# Fitting a minibinder to a bacterial S33 protein

How can one small protein satisfy a surface that is both greasy and charged? This site, on a bacterial serine aminopeptidase S33 domain-containing protein, sets exposed aromatic rings beside arginine-rich loops. Nonpolar groups benefit from burial, whereas charges shed their water only at a cost.

Target sequence: MTIGKPFNRPLLAAFLLMTPHGNVMAAEPDTLEETVCGALKEPFVFWTWSRLAGKPDPAAAKRIPNAEALEHKTQDGRLLRGYRLKSLLAETRGTVLVAQGNAMLADQVLPELALLAQAGLEVYVFDYRGYGQSEGRRRLKAMVSDYRELAERIRAASAGPHHLYGISFGGIVLLNVVGSGIAFDRAVIDSTPARLSSFGCPERYDPIVNLPQDARRFLFVAGGRDSVVPLRMSQALIDLARARGGRIELQPDYAHPFMDTDYAIHRARFERIRDFLAGSERGDALKSQ

Starting 89-residue binder: MKTKEELLPNIEELSYDEIREKITDFALENLTGDNGKDLLREAYSDDNGEPDLSEEEIQEIYDIINSDREKDGPGWIFLRKLVDSFPLM

Computed backbone of the complex, before any changes:
């Protein structure tokens, strides 16, 4: 059991071969910072993506006039840090809780969210647990719990409406929040894979399992040029959402969110999202089918 | 060490497989440097709680990764399987 052995050690092989229903998950369901997708791969992957996300730049956020730094202490004592973009309209059109991709920090996505505040939305975005300025261990179960808490806090602090905007990995988080029973008014899910169970996570965390039977308050966005989350990974979720009355913005020229190099595509995509979230008519997208 | 922007320029021009190759190279570069074992501890242990993996297990992973630092070596293949096991998003 010694130094320099090739990759065939039983312990590591067993971890890499863990099924979606691994015993580790079943043994500790009530601990927020336990892994649910495997003790080897879940910490590694989130660590890798947190390093790709890089270091926080709060000075850049301070240069945004309507941005305000926020903190949230989680039920298990972790301090999450993020931002509120104040609405630039006197009459608010509600709030939007944003869950970004798993290789992004709040200060990096904040400039992309400006159109939402210009349209009258109060925007909330936080560094995920263990990313940037937020404390704690990077765990899927904990992140879902964190976003339930954030959604509840925002709902308690304002009259609404209260919207959700899940980007890529953030769609996984927010669909799990919705599936747990958290109330919301409209939700945008952009470029989210249908399943994590194909990667060894329990089926209960799959976005497709958490989609409400009535999806009329949803807009689903996906792109034919997305090499990060190829359309084949999202298609089943999109098909189910369509069958459940959801609105679909599936465009062959869209890449992964914020990675459209053609500015006209980027603008059209984000304006569609803005209009859905900040739309004046309840169910405008439902009526205009 | 490369930033995200240096690693994945013009990401829409990259295939799914090319993106995962670059992320695997990134992980390998991080974990084969002087701080590689400390970075593994950060990934698998918390500051105050029980670690996800023992020091012996951390050492075993580190030794696999550092046994052959070349692309397509055992360390790179081990990391590629981990990268493939959970979507980048």
């Amino acid at each position: 059991m010694t130094i320099g052995k090739p990759f065939n050690r039983p312990l590591l092989a067993a971890f890499l071969l863990m099924t979606p229903h691994g015993n580790v998950m079943a043994a500790e369901p009530d601990t927020l910072e336990e892994t649910v997708c495997g003790a080897l791969k879940e910490p590694f992957v989130f660590w890798t993506w947190s390093r790709l996300a890089g270091k926080p730049d709060p000075a850049a956020a301070k240069r945004i006039p309507n941005a305000e730094a926020l903190e949230h202490k989680t039920q298990d004592g972790r301090l999450l840090r993020g931002y509120r973009l104040k609405s630039l309209l006197a009459e608010t059109r509600g709030t939007v809780l944003v869950a970004q991709g798993n290789a992004m920090l709040a200060d990096q996505v904040l400039p992309e969210l400006a159109l939402l505040a210009q349209a009258g939305l109060e925007v909330y975005v936080f560094d995920y647990r263990g990313y940037g300025q937020s404390e704690g261990r990077r765990r899927l179960k904990a992140m879902v719990s964190d976003y339930r808490e954030l959604a509840e806090r925002i709902r308690a602090a304002s009259a609404g409406p209260h919207h959700l905007y899940g980007i890529s990995f953030g769609g996984i988080v927010l669909l799990n929040v919705v599936g747990s029973g958290i109330a919301f008014d409209r939700a945008v899910i952009d470029s989210t894979p249908a399943r994590l169970s194909s990667f060894g996570c329990p089926e209960r965390y799959d976005p497709i399992v958490n989609l409400p039977q009535d999806a009329r308050r949803f807009l689903f966005v996906a792109g034919g040029r997305d090499s990060v989350v190829p359309l084949r990974m999202s298609q089943a979720l999109i098909d189910l959402a369509r069958a459940r009355g959801g609105r679909i913005e599936l465009q062959p020229d869209y890449a992964h969110p914020f990675m459209d190099t053609d500015y006209a595509i980027h603008r059209a995509r984000f304006e569609r999202i803005r209009d859905f979230l900040a739309g004046s008519e309840r169910g405008d997208a439902l009526k205009s089918q | 060490m490369k930033t995200k922007e240096e690693l994945l320029p013009n990401i829409e021009e990259l295939s799914y497989d090319e993106i995962r190759e670059k992320i695997t190279d990134f992980a390998l570069e991080n974990l084969t440097g002087d701080n590689g074992k400390d970075l593994l501890r950060e990934a698998y242990s918390d500051d105050n709680g029980e670690p996800d993996l023992s020091e012996e297990e951390i050492q075993e992973i580190y030794d696999i990764i550092n046994s052959d630092r070349e692309k397509d070596g055992p360390g790179w293949i081990f990391l590629r399987k981990l990268v493939d096991s959970f979507p980048l998003m």

All structures and outcomes here reflect how a computer model sees the interface, with nothing measured at the bench. Each mutant carries substitutions in the binder and is compared with the baseline, the best design so far.

## Glu42Gln and Leu82Ile

What follows from removing a charge and moving a branch? Glu42 rests against target Trp47, and Leu82 against target Leu40, Lys41 and Phe44.

The mutant is predicted to impair binding. Gln42 trades Trp47 for a hydrogen bond to target Arg51, while Ile82 misses Leu40. Thinner packing may be responsible, through either substitution.

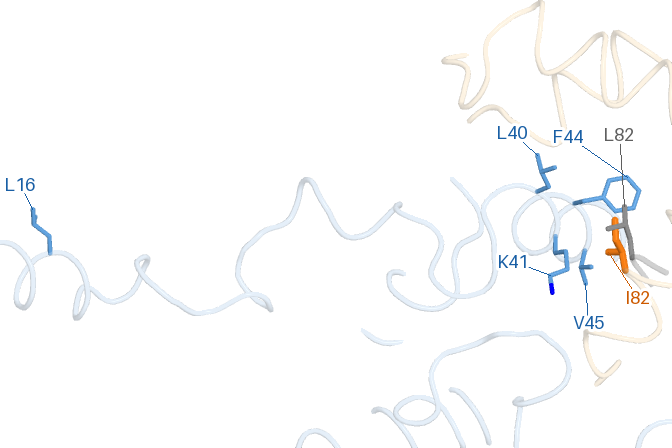
Leu82Ile near target Leu40, Lys41 and Phe44, with the old side chain gray, the new one orange and target residues blue. Dashes in these pictures mark polar contacts in a single prediction; the text goes by what most predictions agree on, which may be fewer bonds.

## Ile23Tyr and Lys81Phe

Do extra aromatic rings matter? Ile23 touches target Leu52, while Lys81 has no lasting partner.

The ranking is essentially unchanged. Tyr23 keeps Leu52 and Phe81 reaches target Lys41, but the binder's tail loses contacts, perhaps offsetting the gain.

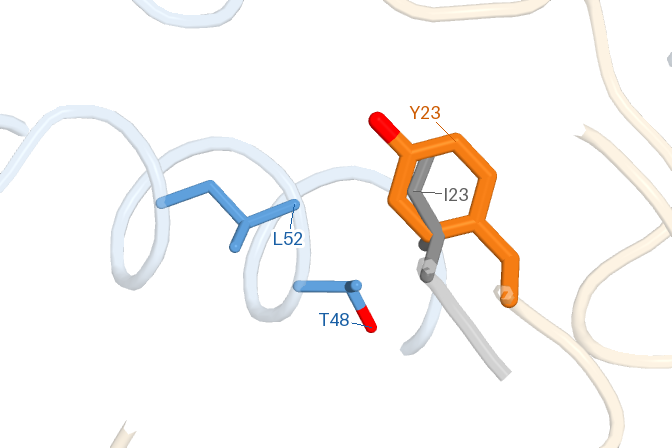
Ile23Tyr beside target Thr48 and Leu52.

## Asp52Phe and Glu60Val

What if two acids turn hydrophobic? Asp52 forms salt bridges with target Arg137 and Arg139; Glu60 only grazes the target.

Affinity is expected to fall. Phe52 finds target Pro43, and Val60 remains marginal. The ring probably cannot repay the lost charge pairing, though Glu60Val may contribute.

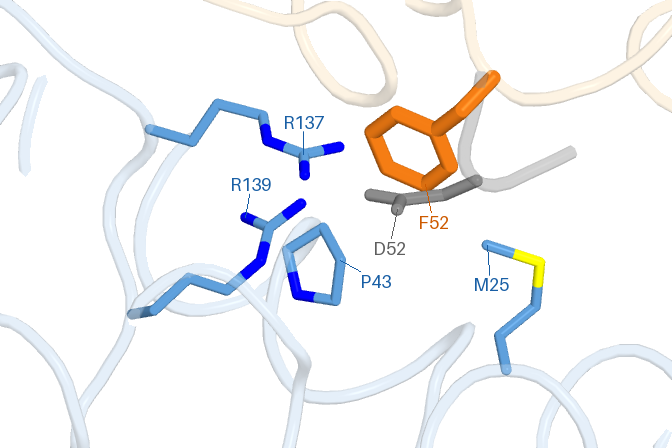
Asp52Phe with target Pro43, Arg137 and Arg139.

## Ser15Gly and Ser45Tyr

Does size count in these loops? Ser15 brushes target Ser227, and Ser45 brushes target Arg137.

The mutant ranks about level with the baseline. Both replacements stay just as peripheral, suggesting that neither side chain bears much load.

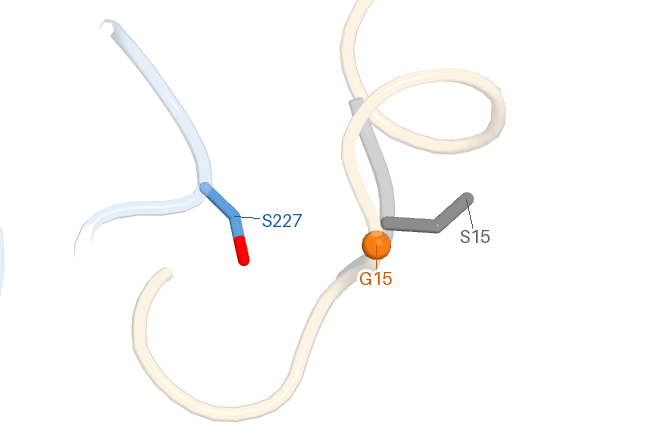
Ser15Gly next to target Ser227.

## Ile11Glu and Leu88Phe

How do two nonpolar positions take to a charge and a ring? Ile11 lies against target Val228 and Met259, and Leu88 against target Trp49 and Val228.

Predicted binding hardly moves. Glu11 gives up that packing, while Phe88 keeps leucine's partners. Either Ile11 is dispensable or the larger ring compensates.

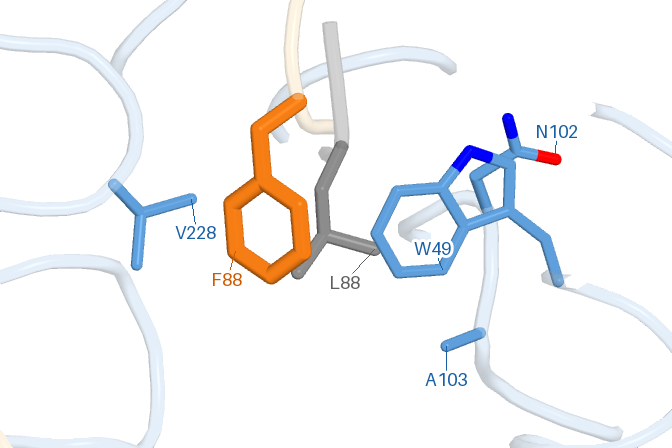
Leu88Phe beside target Trp49 and Val228.

## Glu57Ile and Asp84Leu

Can idle acids be put to work as hydrophobes? Neither Glu57 nor Asp84 touches the target consistently.

The ranking stays about the same. Ile57 meets target Leu17 and Leu84 skims target Phe199, additions that may be too peripheral to count.

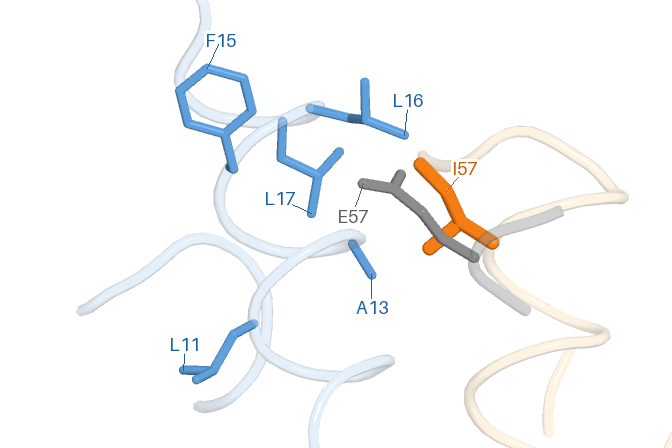
Glu57Ile near target Leu11, Leu16 and Leu17.

## Thr32Ser and Asp47His

What comes of trimming a methyl group and swapping an acid for histidine? Thr32 and Asp47 both lack steady target partners.

This mutant is predicted to improve binding and becomes the baseline. Ser32 remains uninvolved, but His47 settles against target Arg78 and Glu135 and hydrogen-bonds to the backbone of Gly136. Binder Glu42 also gains hydrogen bonds. Histidine is the likelier cause, since it can pack and donate a hydrogen bond without aspartate's negative charge near Glu135, but it is not tested alone.

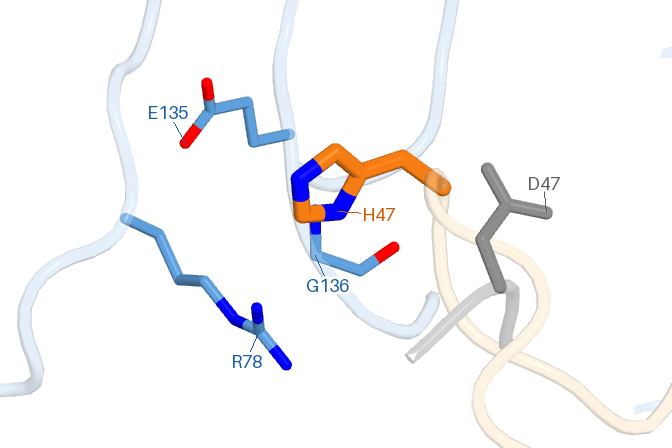
Asp47His with target Arg78, Glu135 and Gly136, the old binder laid onto the new pose.

## Tyr44Met and Asp52Gln

Can flexible, neutral side chains stand in here? Tyr44 covers target Leu40, Pro43 and Phe44 and hydrogen-bonds to the Leu40 backbone. Asp52 pairs with target Arg137 and Arg139.

The mutant is expected to reduce affinity sharply. Met44 retains only the Leu40 packing, and Gln52 has no steady partner. Methionine lacks the ring and hydroxyl, and glutamine the charge, so both losses plausibly count.

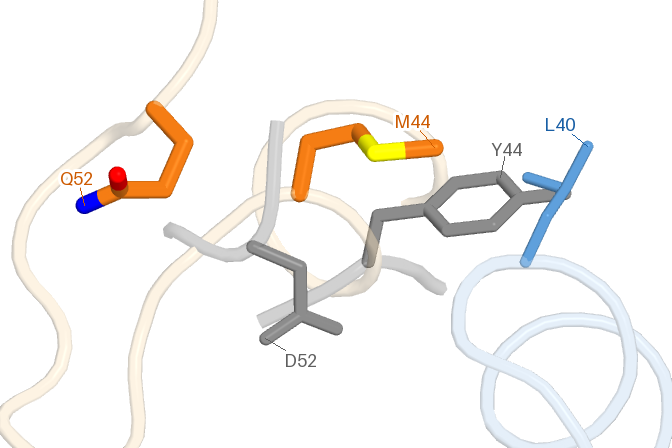
Tyr44Met and Asp52Gln with target Leu40, the old binder laid onto the new pose.

## Asp46Glu and Leu53Asp

What about lengthening one acid and adding another? Asp46 forms a salt bridge with target Arg78 and lies against Gly136 and Arg137. Leu53 lightly touches target Leu40.

This mutant ranks far lower. The pose shifts, Glu46 loses the salt bridge, Asp53 finds no partner, and binder Glu42 loses its polar contacts. The loop may need aspartate's exact reach, or may resist a charge near Leu40.

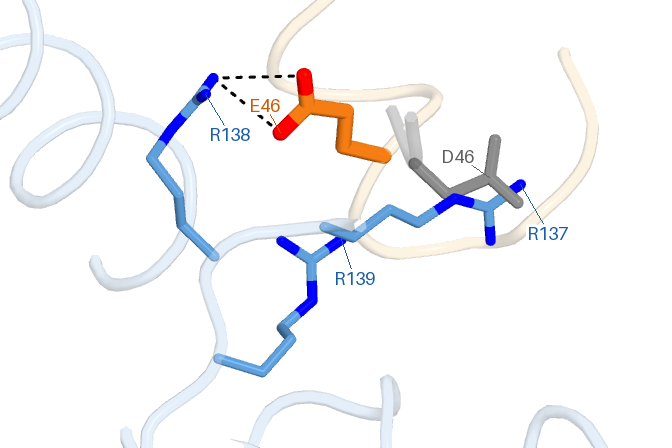
Asp46Glu near target Arg137, Arg138 and Arg139, the old binder laid onto the new pose.

## Lys2Met and Glu42Gln

How does Gln42 fare in this setting? Glu42 now packs and hydrogen-bonds with target Trp47, pairs with Arg51, and bonds through its backbone to Arg138. Lys2 has no regular partner.

The substitutions are predicted to impair binding. Gln42 keeps only the backbone bond, and Met2 makes no steady contact. Both mutants carrying Gln42 rank lower and lose its Trp47 contact, which points to a preference for glutamate.

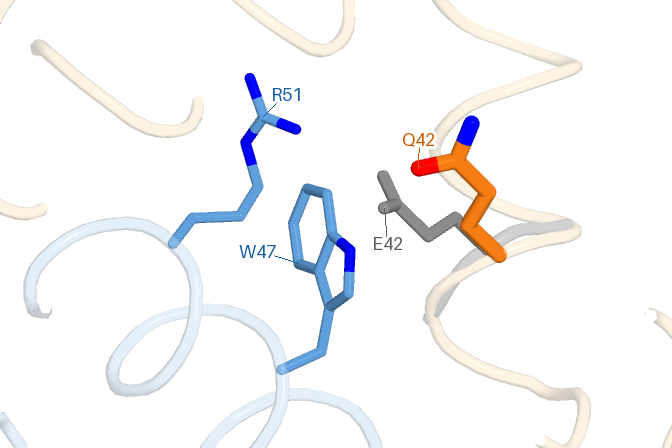
Glu42Gln beside target Trp47 and Arg51.

## Ser85Phe and Met89Ile

What does reshaping the binder's C-terminal end do? Ser85 skirts target Lys41, Val45 and Phe199. Met89 touches target Val228 and makes backbone hydrogen bonds to Asn102, Ser168 and Phe169.

Expected affinity is little changed. Phe85 nestles among serine's neighbors and also reaches target Cys37, Glu42 and Cys201. Ile89 touches target Trp49 and Val228 but loses the hydrogen bonds, so the effects may cancel.

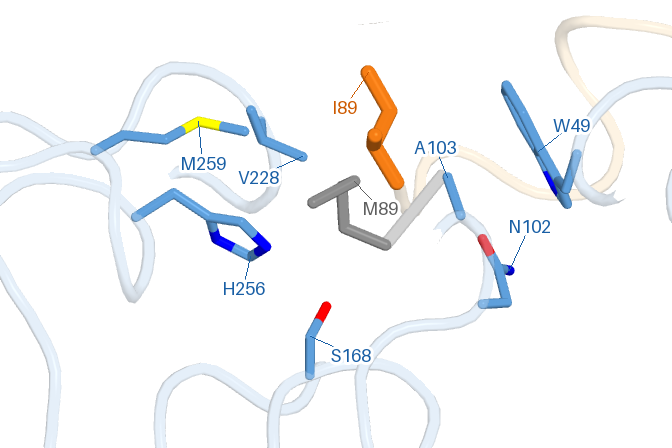
Met89Ile near target Trp49, Asn102, Ser168 and Val228.

## Ala27Leu and Glu50Asp

What if one side chain grows while another shrinks? Ala27 scarcely reaches target Phe44, and Glu50 hydrogen-bonds through its backbone to target Arg137.

The pair is expected to enhance affinity and is carried forward. Leu27 fits against target Phe44 and Thr48, Asp50 preserves the backbone bond, and binder Leu53 closes on target Leu40. Leucine probably fills space that alanine leaves empty, although Asp50 could also help.

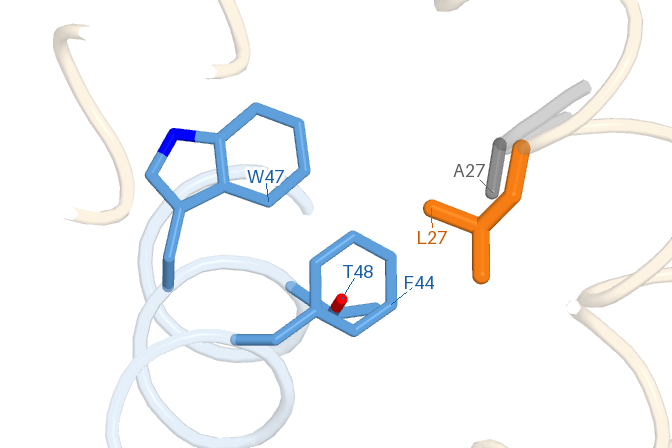
Ala27Leu with target Phe44, Trp47 and Thr48.

## Thr3Leu and Glu60Ala

Do these two polar residues matter? Thr3 grazes target Leu52 and Gly54, while Glu60 now leans on target Arg9 and Leu11.

The mutant ranks much like the baseline. Leu3 stays marginal and Ala60 loses contact. Elsewhere, binder Arg20 and Phe86 gain hydrogen bonds while the binder's N-terminus loosens, possibly an even trade.

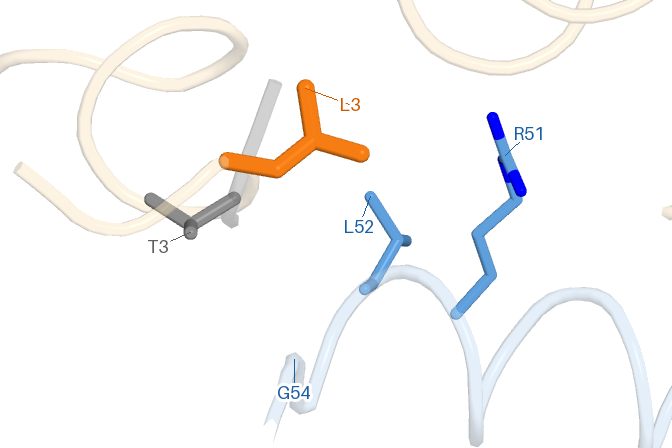
Thr3Leu near target Arg51, Leu52 and Gly54.

## Phe26His and Arg80Lys

What happens with a more polar ring and a different base? Phe26 rests on target Leu52, and Arg80 has no steady partner.

The mutant ranks higher and becomes the baseline. Neither new side chain holds a target contact. Binder Arg20 hydrogen-bonds to the target's Val228 backbone, and the backbone of binder Phe86 to target Trp49. Those bonds also appear in the previous mutant without a gain, so contacts leave this result unexplained.

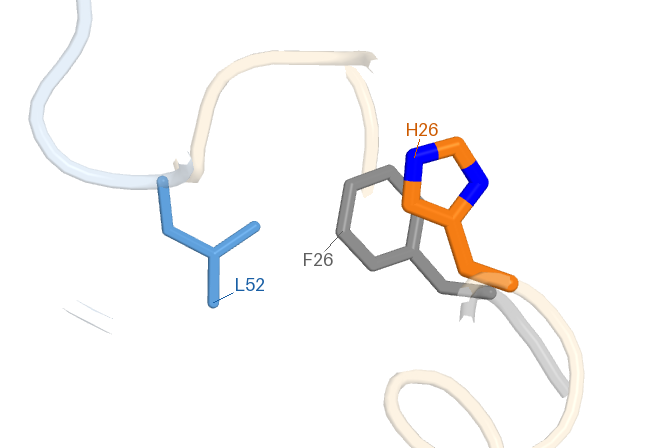
Phe26His beside target Leu52.

## Leu27Phe and Leu88Ile

How does exchanging these leucines play out? Leu27 contacts target Phe44 and Thr48; Leu88 contacts target Trp49 and Val228.

Predicted affinity drops. Phe27 leaves Phe44 and spreads over target Trp47, Thr48, Arg51 and Leu52. Ile88 enters the pocket around target Phe169 and Ile172, while binder Met89 moves toward Trp49. Either a poorly fitting ring or the rearranged tail could be the cause.

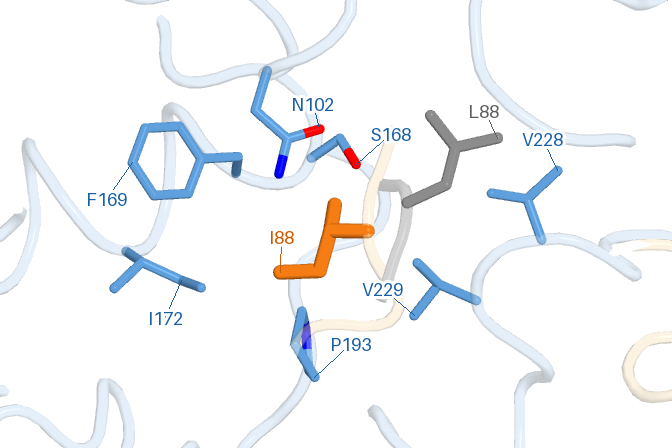
Leu88Ile among target Asn102, Ser168, Phe169, Ile172 and Val229.

## What the target asks of a binder

The best design overall carries Phe26His, Ala27Leu, Thr32Ser, Asp47His, Glu50Asp and Arg80Lys. It ranks far above the start, with a confidently predicted interface.

Final binder: MKTKEELLPNIEELSYDEIREKITDHLLENLSGDNGKDLLREAYSDHNGDPDLSEEEIQEIYDIINSDREKDGPGWIFLKKLVDSFPLM

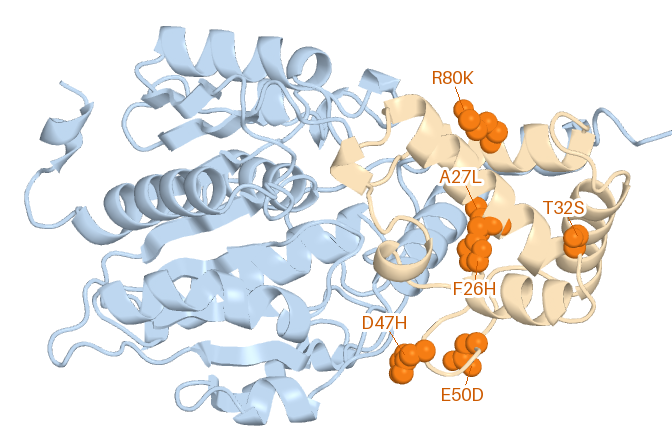
The final complex, with the target pale blue, the binder pale orange and side chains that differ from the start as orange spheres.

Since substitutions come in pairs, individual preferences remain inferences. Along the target's aromatic helix, the predictions favor well-fitted packing: leucines at binder positions 27 and 82 against Phe44, and Tyr44 offering both a ring and a hydroxyl to Leu40.

Around the target's arginines, they favor precisely placed acids: binder Glu42 for Arg51, Asp46 for Arg78 and Arg137, and Asp52 for Arg137 and Arg139. Binder His47 supplies a polar ring beside target Glu135.

The binder's tail, Phe86 through Met89, adds hydrophobic packing and backbone hydrogen bonds around target Trp49, Asn102 and Phe169. Position 88 appears to accept leucine or phenylalanine.

The predictions argue against neutralizing binder Glu42 or Asp52, and suggest caution with methionine at 44, a longer acid at 46, a charge at 53, phenylalanine at 27 and isoleucine at 82 or 88. Extra hydrophobic bulk at the rim brings no evident predicted gain.